# Substitutions in an antibody Fv against a Planctomycetia protein

The target is a carboxypeptidase regulatory-like domain-containing protein from Planctomycetia.

Target sequence: MLYCKYAGVLVTAVACLAAAGCGGSGMPTTKVQGAVTFEGGPPPKPGDISFSLVEGTGAAGLPYRPGSGSFGTDGKFEVTSFEKGDGLLPGTYEVRITCLSAPPSQGPLAKLSYVPLDWEAENLVITGDESAITVDYDVPLNKNVRQ

Starting Fv, with heavy chain (HC) and light chain (LC) each numbered sequentially: VH: EVQLQQSGPELVKPGASVKMSCKASGYTFTDYRMHWVKQKPGQGLEWIGYIATKQGIAKYNEKFKGKATLTSDKSSSTAYMELSSLTSEDSAVYYCARFKDNAYWGQGTLVTVSA VL: DIVMTQSPATLSVTPGDRVSLSCRASQSILEYLHWYRQKSHESPRLLIKYAFIRNSGIPSRFSGSGSGSDFTLSINSVEPEDVGVYYCQNTFRHPTTFGSGTKLEIK

Predicted complex (target, then binder):
């Protein structure tokens, strides 16, 4: 039972939805964690993993909310939608993995991205029936990256 | 070699529905999304959506939600699109396409909606 | 949605001419930009993928350049078989979107 208590902070009643810590406890997320590997080995550089909800696959009445995580060279990530590490709402998600040798402004992506440009991760299905899941991604290594 | 063979042209009345097919060969059907694209006569290309053939889950362009329904059958390596509540604005050539690892397009299915 | 704007709408040229076709995205799409040619009564054919990479079997007279929001398809010596409509496509985000096309004609 979550109550947004206003004890001693009535001035912020208008901003309760924006400032109160009600968000994480009210959302039926599944915790999502795992690891990214490149051809079975560690990522060459830190990177990001993002989860975009496929429209029409989410639960009725829940917000349209993407998830994301970061990984270091150990490849481990934890997904955040609303609060750090809370995971994802139910639905089917498109997954994008980004791992660059340098910022995108420094040349063509074909020479910067360790993830092949045409590689697509399998969609992730979140049913909402579990409190937590583990998912791993093994990515082909783009060997044309300029060091 | 990779081929996408689409069903033949359709002449239909306004308000009806039509279901067209795209049979894939020359690759593992479930490894690739199947996309659908609309082209009105003399006009450009408009993405309808894709079907993730492994999971059977479709993603739609918002413009086509309620108009198009995408499905697939793994056992026959065939993707389907159904268009509902047809109007003259739905008269077009409809392509199936695979965009990953190369671009392969079906030959198109012409749909003509005639009152 | 990312709007893809192509120019010119029509380009009339003589065989052997060098031409450049423009495509502009309404926001940065990095290099997730592809070029197609569609000949009359045919399906589109992929020419250039990821802004720069010529697709297998595409003649070397076709090349692509650009990044971010401004992209160019170049044909360094137009041949009669190049007649058709050229489309750019964004695949950075869904919905994937196409430009309105540039019609290439031979005088």
């Amino acid at each position: 039972m979550l109550y947004c208590k206003y004890a001693g902070v009535l001035v912020t009643a208008v901003a309760c939805l924006a400032a109160a810590g009600c968000g994480g406890s009210g959302m039926p997320t599944t915790k999502v964690q795992g690891a990214v590997t490149f051809e079975g080995g560690p990522p060459p550089k830190p990177g990001d993993i993002s989860f975009s909800l496929v429209e029409g696959t989410g639960a009725a009445g829940l917000p349209y909310r993407p998830g994301s995580g970061s990984f270091g060279t150990d490849g481990k990530f934890e997904v955040t939608s609303f609060e750090k590490g809370d995971g994802l709402l139910p639905g089917t998600y498109e997954v994008r993995i980004t791992c660059l040798s340098a910022p995108p402004s420094q040349g063509p992506l074909a020479k910067l991205s360790y993830v092949p440009l045409d590689w697509e991760a399998e969609n992730l299905v979140i049913t909402g029936d579990e409190s937590a899941i583990t998912v791993d991604y093994d990515v082909p290594l783009n060997k044309n990256v300029r060091q | 070699e990779v081929q996408l063979q689409q069903s033949g042209p359709e002449l239909v009345k306004p308000g009806a529905s039509v279901k067209m097919s795209c049979k894939a060969s020359g690759y593992t059907f479930t490894d690739y999304r199947m996309h659908w694209v609309k082209q009105k006569p003399g006009q450009g290309l408009e993405w309808i959506g894709y079907i993730a053939t492994k999971q059977g889950i479709a993603k739609y362009n918002e413009k086509f939600k309620g108009k198009a329904t995408l499905t697939s059958d793994k056992s026959s390596s065939t993707a389907y699109m159904e268009l509902s509540s047809l109007t003259s604005e739905d008269s077009a050539v409809y392509y199936c396409a695979r965009f990953k690892d190369n671009a392969y397009w079906g030959q198109g299915t012409l749909v003509t909606v005639s009152a | 949605d990312i709007v893809m704007t192509q120019s010119p709408a029509t380009l009339s040229v003589t065989p052997g001419d060098r031409v450049s076709l423009s495509c502009r995205a309404s926001q940065s799409i990095l290099e997730y930009l592809h070029w197609y040619r569609q000949k009359s009564h045919e399906s589109p054919r992929l020419l250039i993928k990821y802004a720069f990479i010529r697709n297998s079997g595409i003649p070397s007279r076709f090349s692509g350049s650009g990044s971010g929001s401004d992209f160019t398809l170049s044909i360094n010596s137009v041949e009669p078989e190049d007649v058709g409509v050229y489309y750019c496509q964004n695949t950075f985000r869904h919905p994937t979107t196409f430009g309105s096309g540039t019609k290439l004609e031979i005088k």

All structures and binding outcomes here are computed predictions, with no experimental measurement behind them.

## Round 1: HC Asp101 to Gly

HC Asp101, in CDR-H3, sits close to another carboxylate, target Asp118. As a result of its substitution by Gly, predicted affinity increases over the starting design.

Gly101 itself hardly meets the target, but target Asp118 gains packing from HC Lys100, a salt bridge from LC Lys49 and a hydrogen bond from LC Tyr50. HC Arg33 loses its salt bridge to target Glu94. Removing the repulsion probably lets the neighboring residues close around Asp118. This design becomes the reference, the best so far and the base for further substitutions.

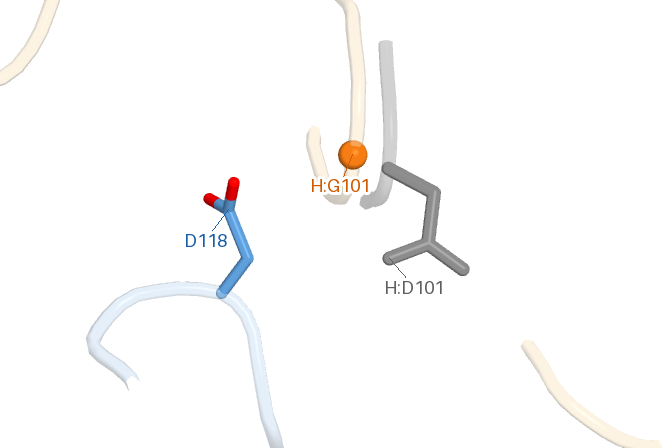
HC Asp101 to Gly beside target Asp118, with the old side chain in gray, the new residue in orange and the target in blue. Each close-up shows one of several predicted models, with close polar atoms joined by dashes; the description keeps to bonds found in a majority of the models.

## Round 2: HC Lys59 to Tyr and LC Glu31 to Ala

HC Lys59, in CDR-H2, rests against target Val54 and Glu94. LC Glu31, in CDR-L1, touches target Pro108 and hydrogen bonds to the backbone of target Leu109. Predicted binding, given both substitutions, drops sharply.

No reliable bound structure emerges, so there are no new contacts to inspect. The cause may be the loss of a positive charge near an acid, the loss of the backbone hydrogen bond, or both. The reference stands.

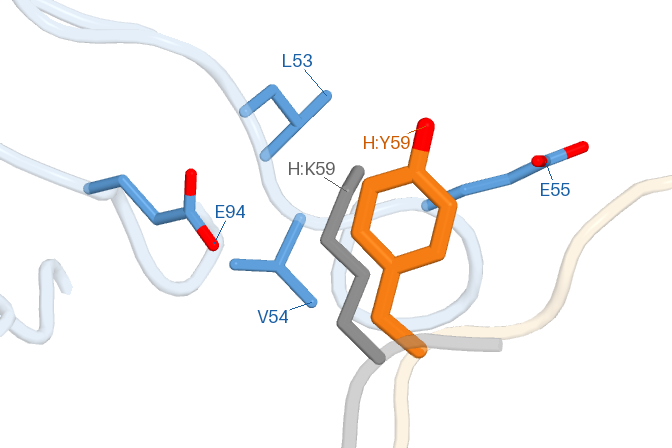
HC Lys59 to Tyr, with target Leu53, Val54, Glu55 and Glu94.

## Round 3: HC Lys100 to Arg

Here Arg is examined in place of HC Lys100, a CDR-H3 residue lying against target Asp118 and Glu120. Modelled binding is essentially unaffected by it.

Arg keeps that packing and adds a salt bridge to Glu120, while Asp118 loses its salt bridge with LC Lys49 and its hydrogen bond with LC Tyr50. The gain and the losses plausibly cancel, and the reference keeps Lys.

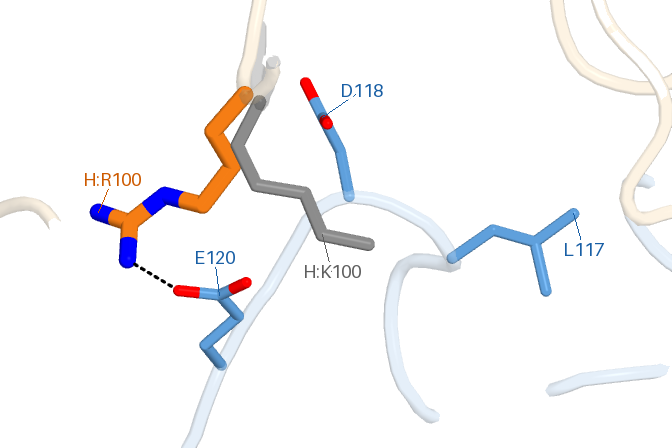
HC Lys100 to Arg, with target Leu117, Asp118 and Glu120.

## Round 4: HC Asn102 to Gly and LC Phe52 to Leu

HC Asn102, in CDR-H3, has no lasting contact with the target, and LC Phe52, in CDR-L2, leans on target Pro108. As a result of the two substitutions, computed affinity increases.

The backbone of Gly102 now hydrogen bonds to target Asp118, although the LC Lys49 salt bridge to that residue goes. Leu52 preserves the nonpolar contact with Pro108. A second glycine may help CDR-H3 turn its backbone toward the carboxylate, but its contribution cannot be separated from that of Leu. Both enter the reference.

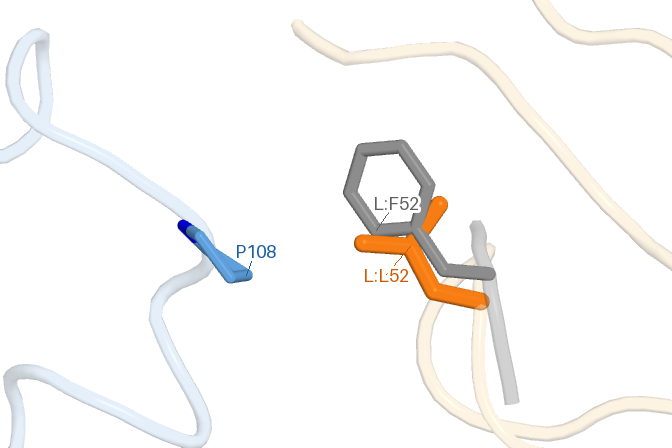
LC Phe52 to Leu beside target Pro108.

## Round 5: LC Leu52 to Val and LC His94 to Arg

LC Leu52 contacts target Pro108, while LC His94, in CDR-L3, hydrogen bonds to target Glu94 on a strand. Expected binding, given this pair, drops.

Arg94 packs against Glu94 and forms a salt bridge, but the shorter Val52 loses steady contact with the target. HC Arg33 gains a hydrogen bond to the backbone of target Ala121, and HC Gln55 loses its bond to the backbone of target Asn123. The lost packing or the rearrangement may outweigh the new charge pair. Neither substitution is kept.

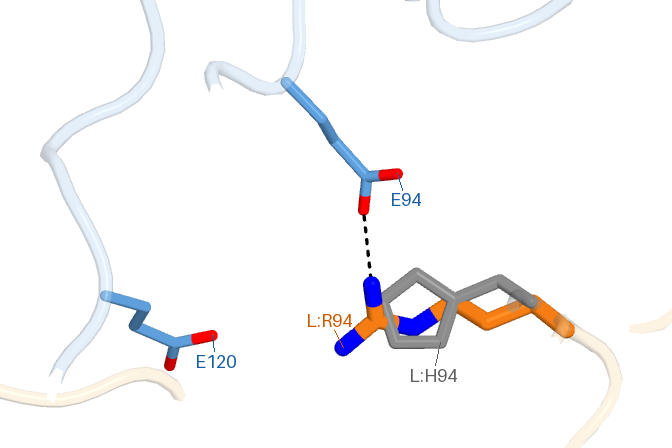
LC His94 to Arg, with target Glu94 and Glu120.

## Round 6: LC Phe92 to Trp

Here Trp replaces LC Phe92, a CDR-L3 residue whose backbone hydrogen bonds to target Arg96. Predicted binding is about the same.

The backbone bond survives, and the larger ring now lies against Arg96. Aromatic rings often pair well with arginine, but this contact appears to add little alone. The reference is unchanged.

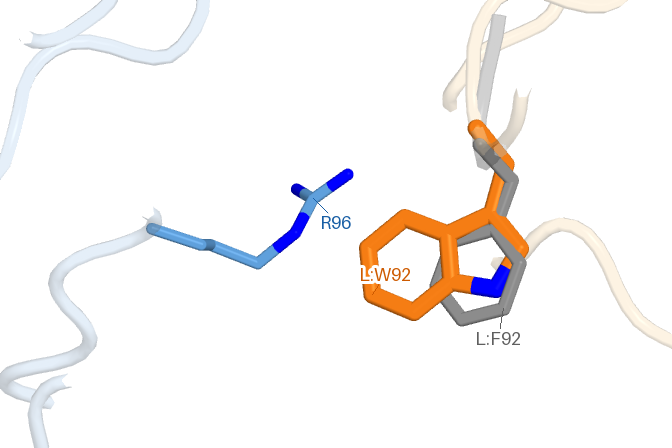
LC Phe92 to Trp beside target Arg96.

## Round 7: HC Gly56 to Asp and LC His94 to Phe

HC Gly56, in CDR-H2, makes no consistent target contact, and LC His94 hydrogen bonds to target Glu94. With both substitutions, modelled affinity holds.

Asp56 also stays clear of the target. Phe94 cannot form the hydrogen bond but packs against Glu94, which gains a salt bridge from HC Lys59. One polar partner may be standing in for another. The reference remains as it is.

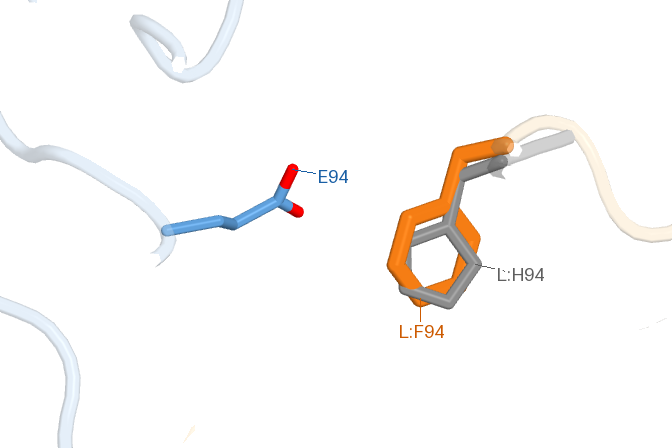
LC His94 to Phe beside target Glu94.

## Round 8: LC Arg93 to Gln and LC His94 to Phe

In CDR-L3, LC Arg93 has no stable target contact, while its neighbor His94 bonds to target Glu94. Computed binding, given these substitutions, stays level.

Gln93 finds no steady partner either. Phe94 again rests on Glu94 and the HC Lys59 salt bridge reappears, while HC Gln55 loses its bond to the backbone of target Asn123. Together with round 7, this suggests that the histidine's hydrogen bond is replaceable. Neither substitution is carried forward.

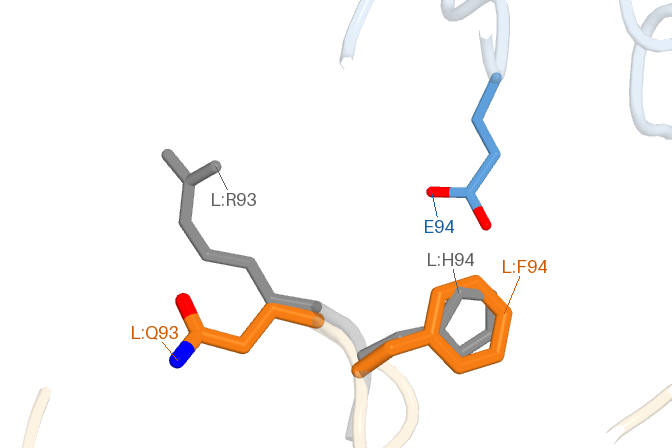
LC His94 to Phe and LC Arg93 to Gln, with target Glu94.

## Round 9: HC Tyr50 to Asp

Here Asp is examined in place of HC Tyr50, a CDR-H2 residue that both packs against target Glu94 and hydrogen bonds to it. Predicted binding is greatly diminished by it.

The complex cannot be modelled with confidence. The likely reason is that Asp removes a ring and a hydrogen bond donor while placing a negative charge beside a carboxylate. Tyr stays in the reference.

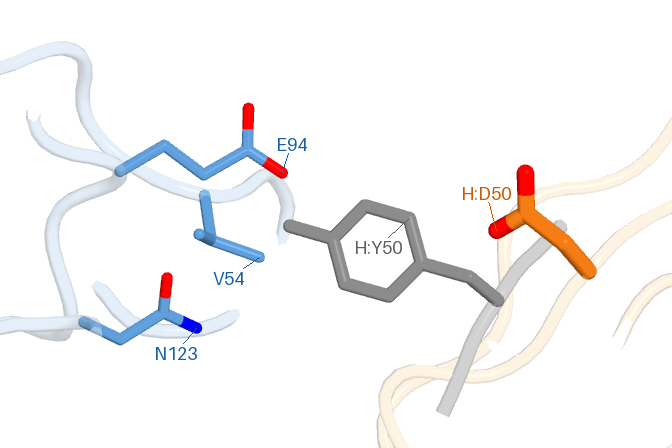
HC Tyr50 to Asp, with target Val54, Glu94 and Asn123.

## Round 10: HC Ala58 to Thr and LC Phe92 to Trp

HC Ala58, in CDR-H2, only grazes target Val54, and LC Phe92 bonds through its backbone to target Arg96. As a result of the pair, expected affinity increases.

Trp92 again adds packing on Arg96, while Thr58 still makes only marginal contact. HC Ile57 now touches target Asn123, and LC His94 packs against target Glu94. Since Trp alone is neutral in round 6, the gain seems to need Thr58, alone or in combination. Its own contacts do not explain this, though it may subtly reposition its loop. Both substitutions join the reference.

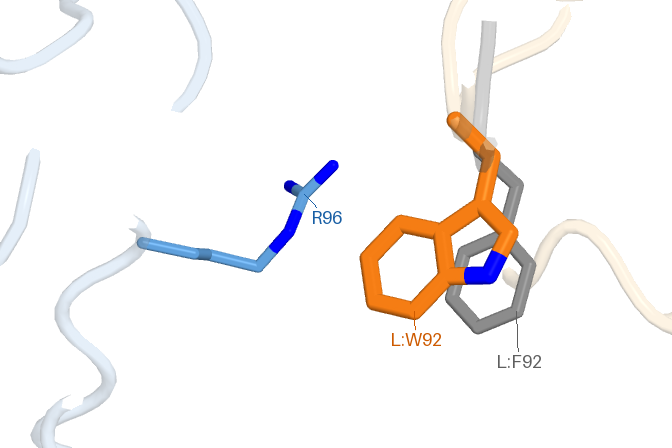
LC Phe92 to Trp, shown with target Arg96.

## Round 11: HC Arg33 to Gln and HC Lys59 to Arg

HC Arg33, in CDR-H1, packs and forms a salt bridge with target Glu120, and hydrogen bonds to target Asn123. HC Lys59 touches target Val54. Modelled binding, given both substitutions, drops steeply.

Gln33 scarcely reaches Glu120. Arg59 keeps the Val54 contact and adds packing and a salt bridge with target Glu94. Meanwhile, LC His94 loses its packing on Glu94, and HC Lys100 loses a hydrogen bond to the backbone of target Leu117. Losing Arg33 is the likelier cause, but Arg59 may also disturb its neighbors. The reference stands.

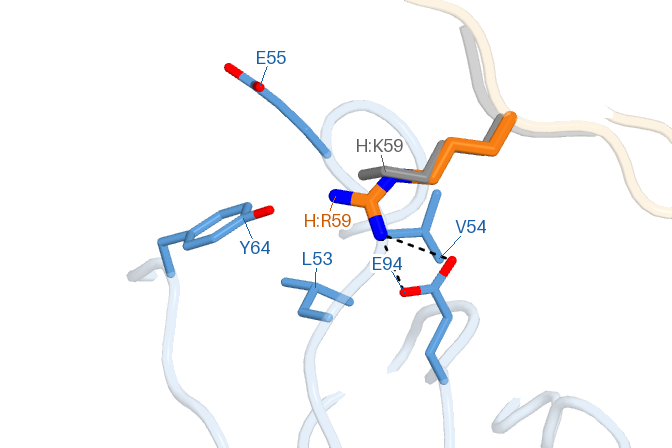
HC Lys59 to Arg, with target Leu53, Val54, Glu55, Tyr64 and Glu94.

## Round 12: HC Gln55 to Tyr and LC Leu52 to Ile

HC Gln55, in CDR-H2, hydrogen bonds to the backbone of target Asn123, and LC Leu52 sits against target Pro108. Here the two substitutions are examined together, and computed binding is diminished by them.

Tyr55 gives up the Asn123 bond, instead contacting target Lys5 and Tyr6 and bonding to the Tyr6 backbone. Ile52 still meets Pro108, but LC His94 loses its packing on target Glu94. The new contacts near the target's N terminus may be worth less than those lost, though a cost from the branched Ile cannot be excluded. Neither is kept.

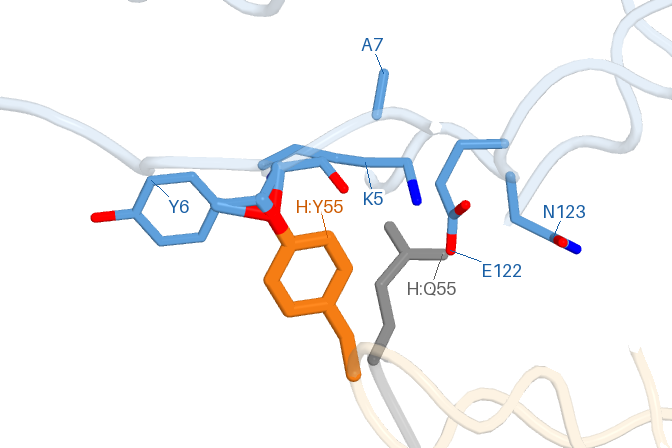
HC Gln55 to Tyr, with target Lys5, Tyr6, Ala7, Glu122 and Asn123.

## Round 13: HC Gly101 to Ser and LC Tyr50 to Leu

In the reference, the backbone of HC Gly101 hydrogen bonds to target Asp118. LC Tyr50, in CDR-L2, covers target Leu117 and Asp118, bonding to the Leu117 backbone and to Asp118. As a result of the two substitutions, predicted affinity decreases greatly.

Ser101 only brushes Asp118, and Leu50 retains just the packing on Leu117. The hydrogen bonds from HC Lys100 to Leu117 and from HC Gly102 to Asp118 also vanish. Leu lacks the tyrosine hydroxyl and Ser may restrict the loop's shape, so either could unravel this network. The reference is retained.

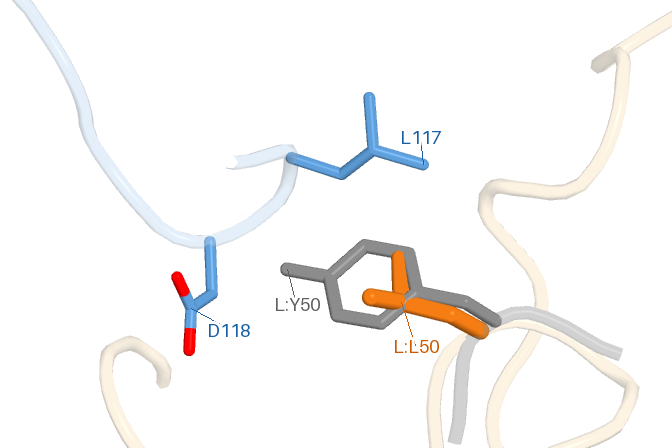
LC Tyr50 to Leu, with target Leu117 and Asp118.

## Round 14: HC Ile57 to Val and LC Ile53 to Tyr

HC Ile57, in CDR-H2, lies against target Thr92 and Asn123. LC Ile53, in CDR-L2, just reaches target Ala110 in a helix. Expected binding, given this pair, stays level.

Val57 keeps both contacts, and Tyr53 settles against Ala110. The added contact may be too minor to matter, or may be offset by the smaller Val. Neither substitution is adopted.

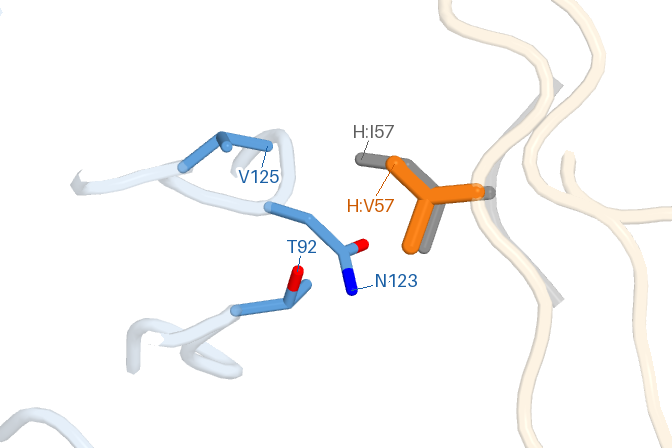
HC Ile57 to Val, with target Thr92, Asn123 and Val125.

## The resulting design

The best design overall is the reference from round 10. It carries HC Ala58 to Thr, HC Asp101 to Gly, HC Asn102 to Gly, LC Phe52 to Leu and LC Phe92 to Trp. It is predicted to bind far better than the starting Fv, and its interface is modelled with confidence.

Final sequence: VH: EVQLQQSGPELVKPGASVKMSCKASGYTFTDYRMHWVKQKPGQGLEWIGYIATKQGITKYNEKFKGKATLTSDKSSSTAYMELSSLTSEDSAVYYCARFKGGAYWGQGTLVTVSA VL: DIVMTQSPATLSVTPGDRVSLSCRASQSILEYLHWYRQKSHESPRLLIKYALIRNSGIPSRFSGSGSGSDFTLSINSVEPEDVGVYYCQNTWRHPTTFGSGTKLEIK

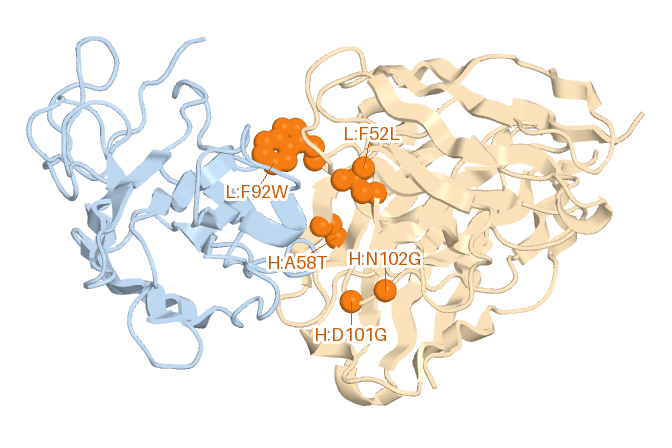
The whole final complex, with the target in pale blue, the binder in pale orange and the side chains that differ from the start as orange spheres.

## What this target wants from a binder

The predictions favor hydrogen bond donors and well-placed positive charges against a largely acidic surface. Around target Leu117 and Asp118, they favor glycines at HC 101 and 102, whose backbones reach the aspartate, along with Tyr at LC 50 and Lys or Arg at HC 100. At target Glu94 they favor Tyr at HC 50 and accept either His or Phe at LC 94.

Along target Glu120 to Asn123, the favored design keeps the charge of HC Arg33 and the backbone bond made by HC Gln55. HC Lys54 pairs with target Glu122, though its importance is untested. Nonpolar contacts complete the site: LC Leu52 on target Pro108, LC Leu30 on target Leu109, and Ile or Val at HC 57 on target Thr92. LC Trp92 on target Arg96 is favored when accompanied by HC Thr58.

The predictions most clearly disfavor an acid at HC 50 or HC 101, next to the target's own carboxylates. Paired substitutions also argue, less directly, against replacing HC Arg33, HC Lys59, HC Gly101, LC Glu31 or LC Tyr50, and against Tyr at HC 55 or Val or Ile at LC 52. Even on this acidic surface, an extra salt bridge brings no predicted gain in the rounds that introduce Arg, each of which also loses existing hydrogen bonds.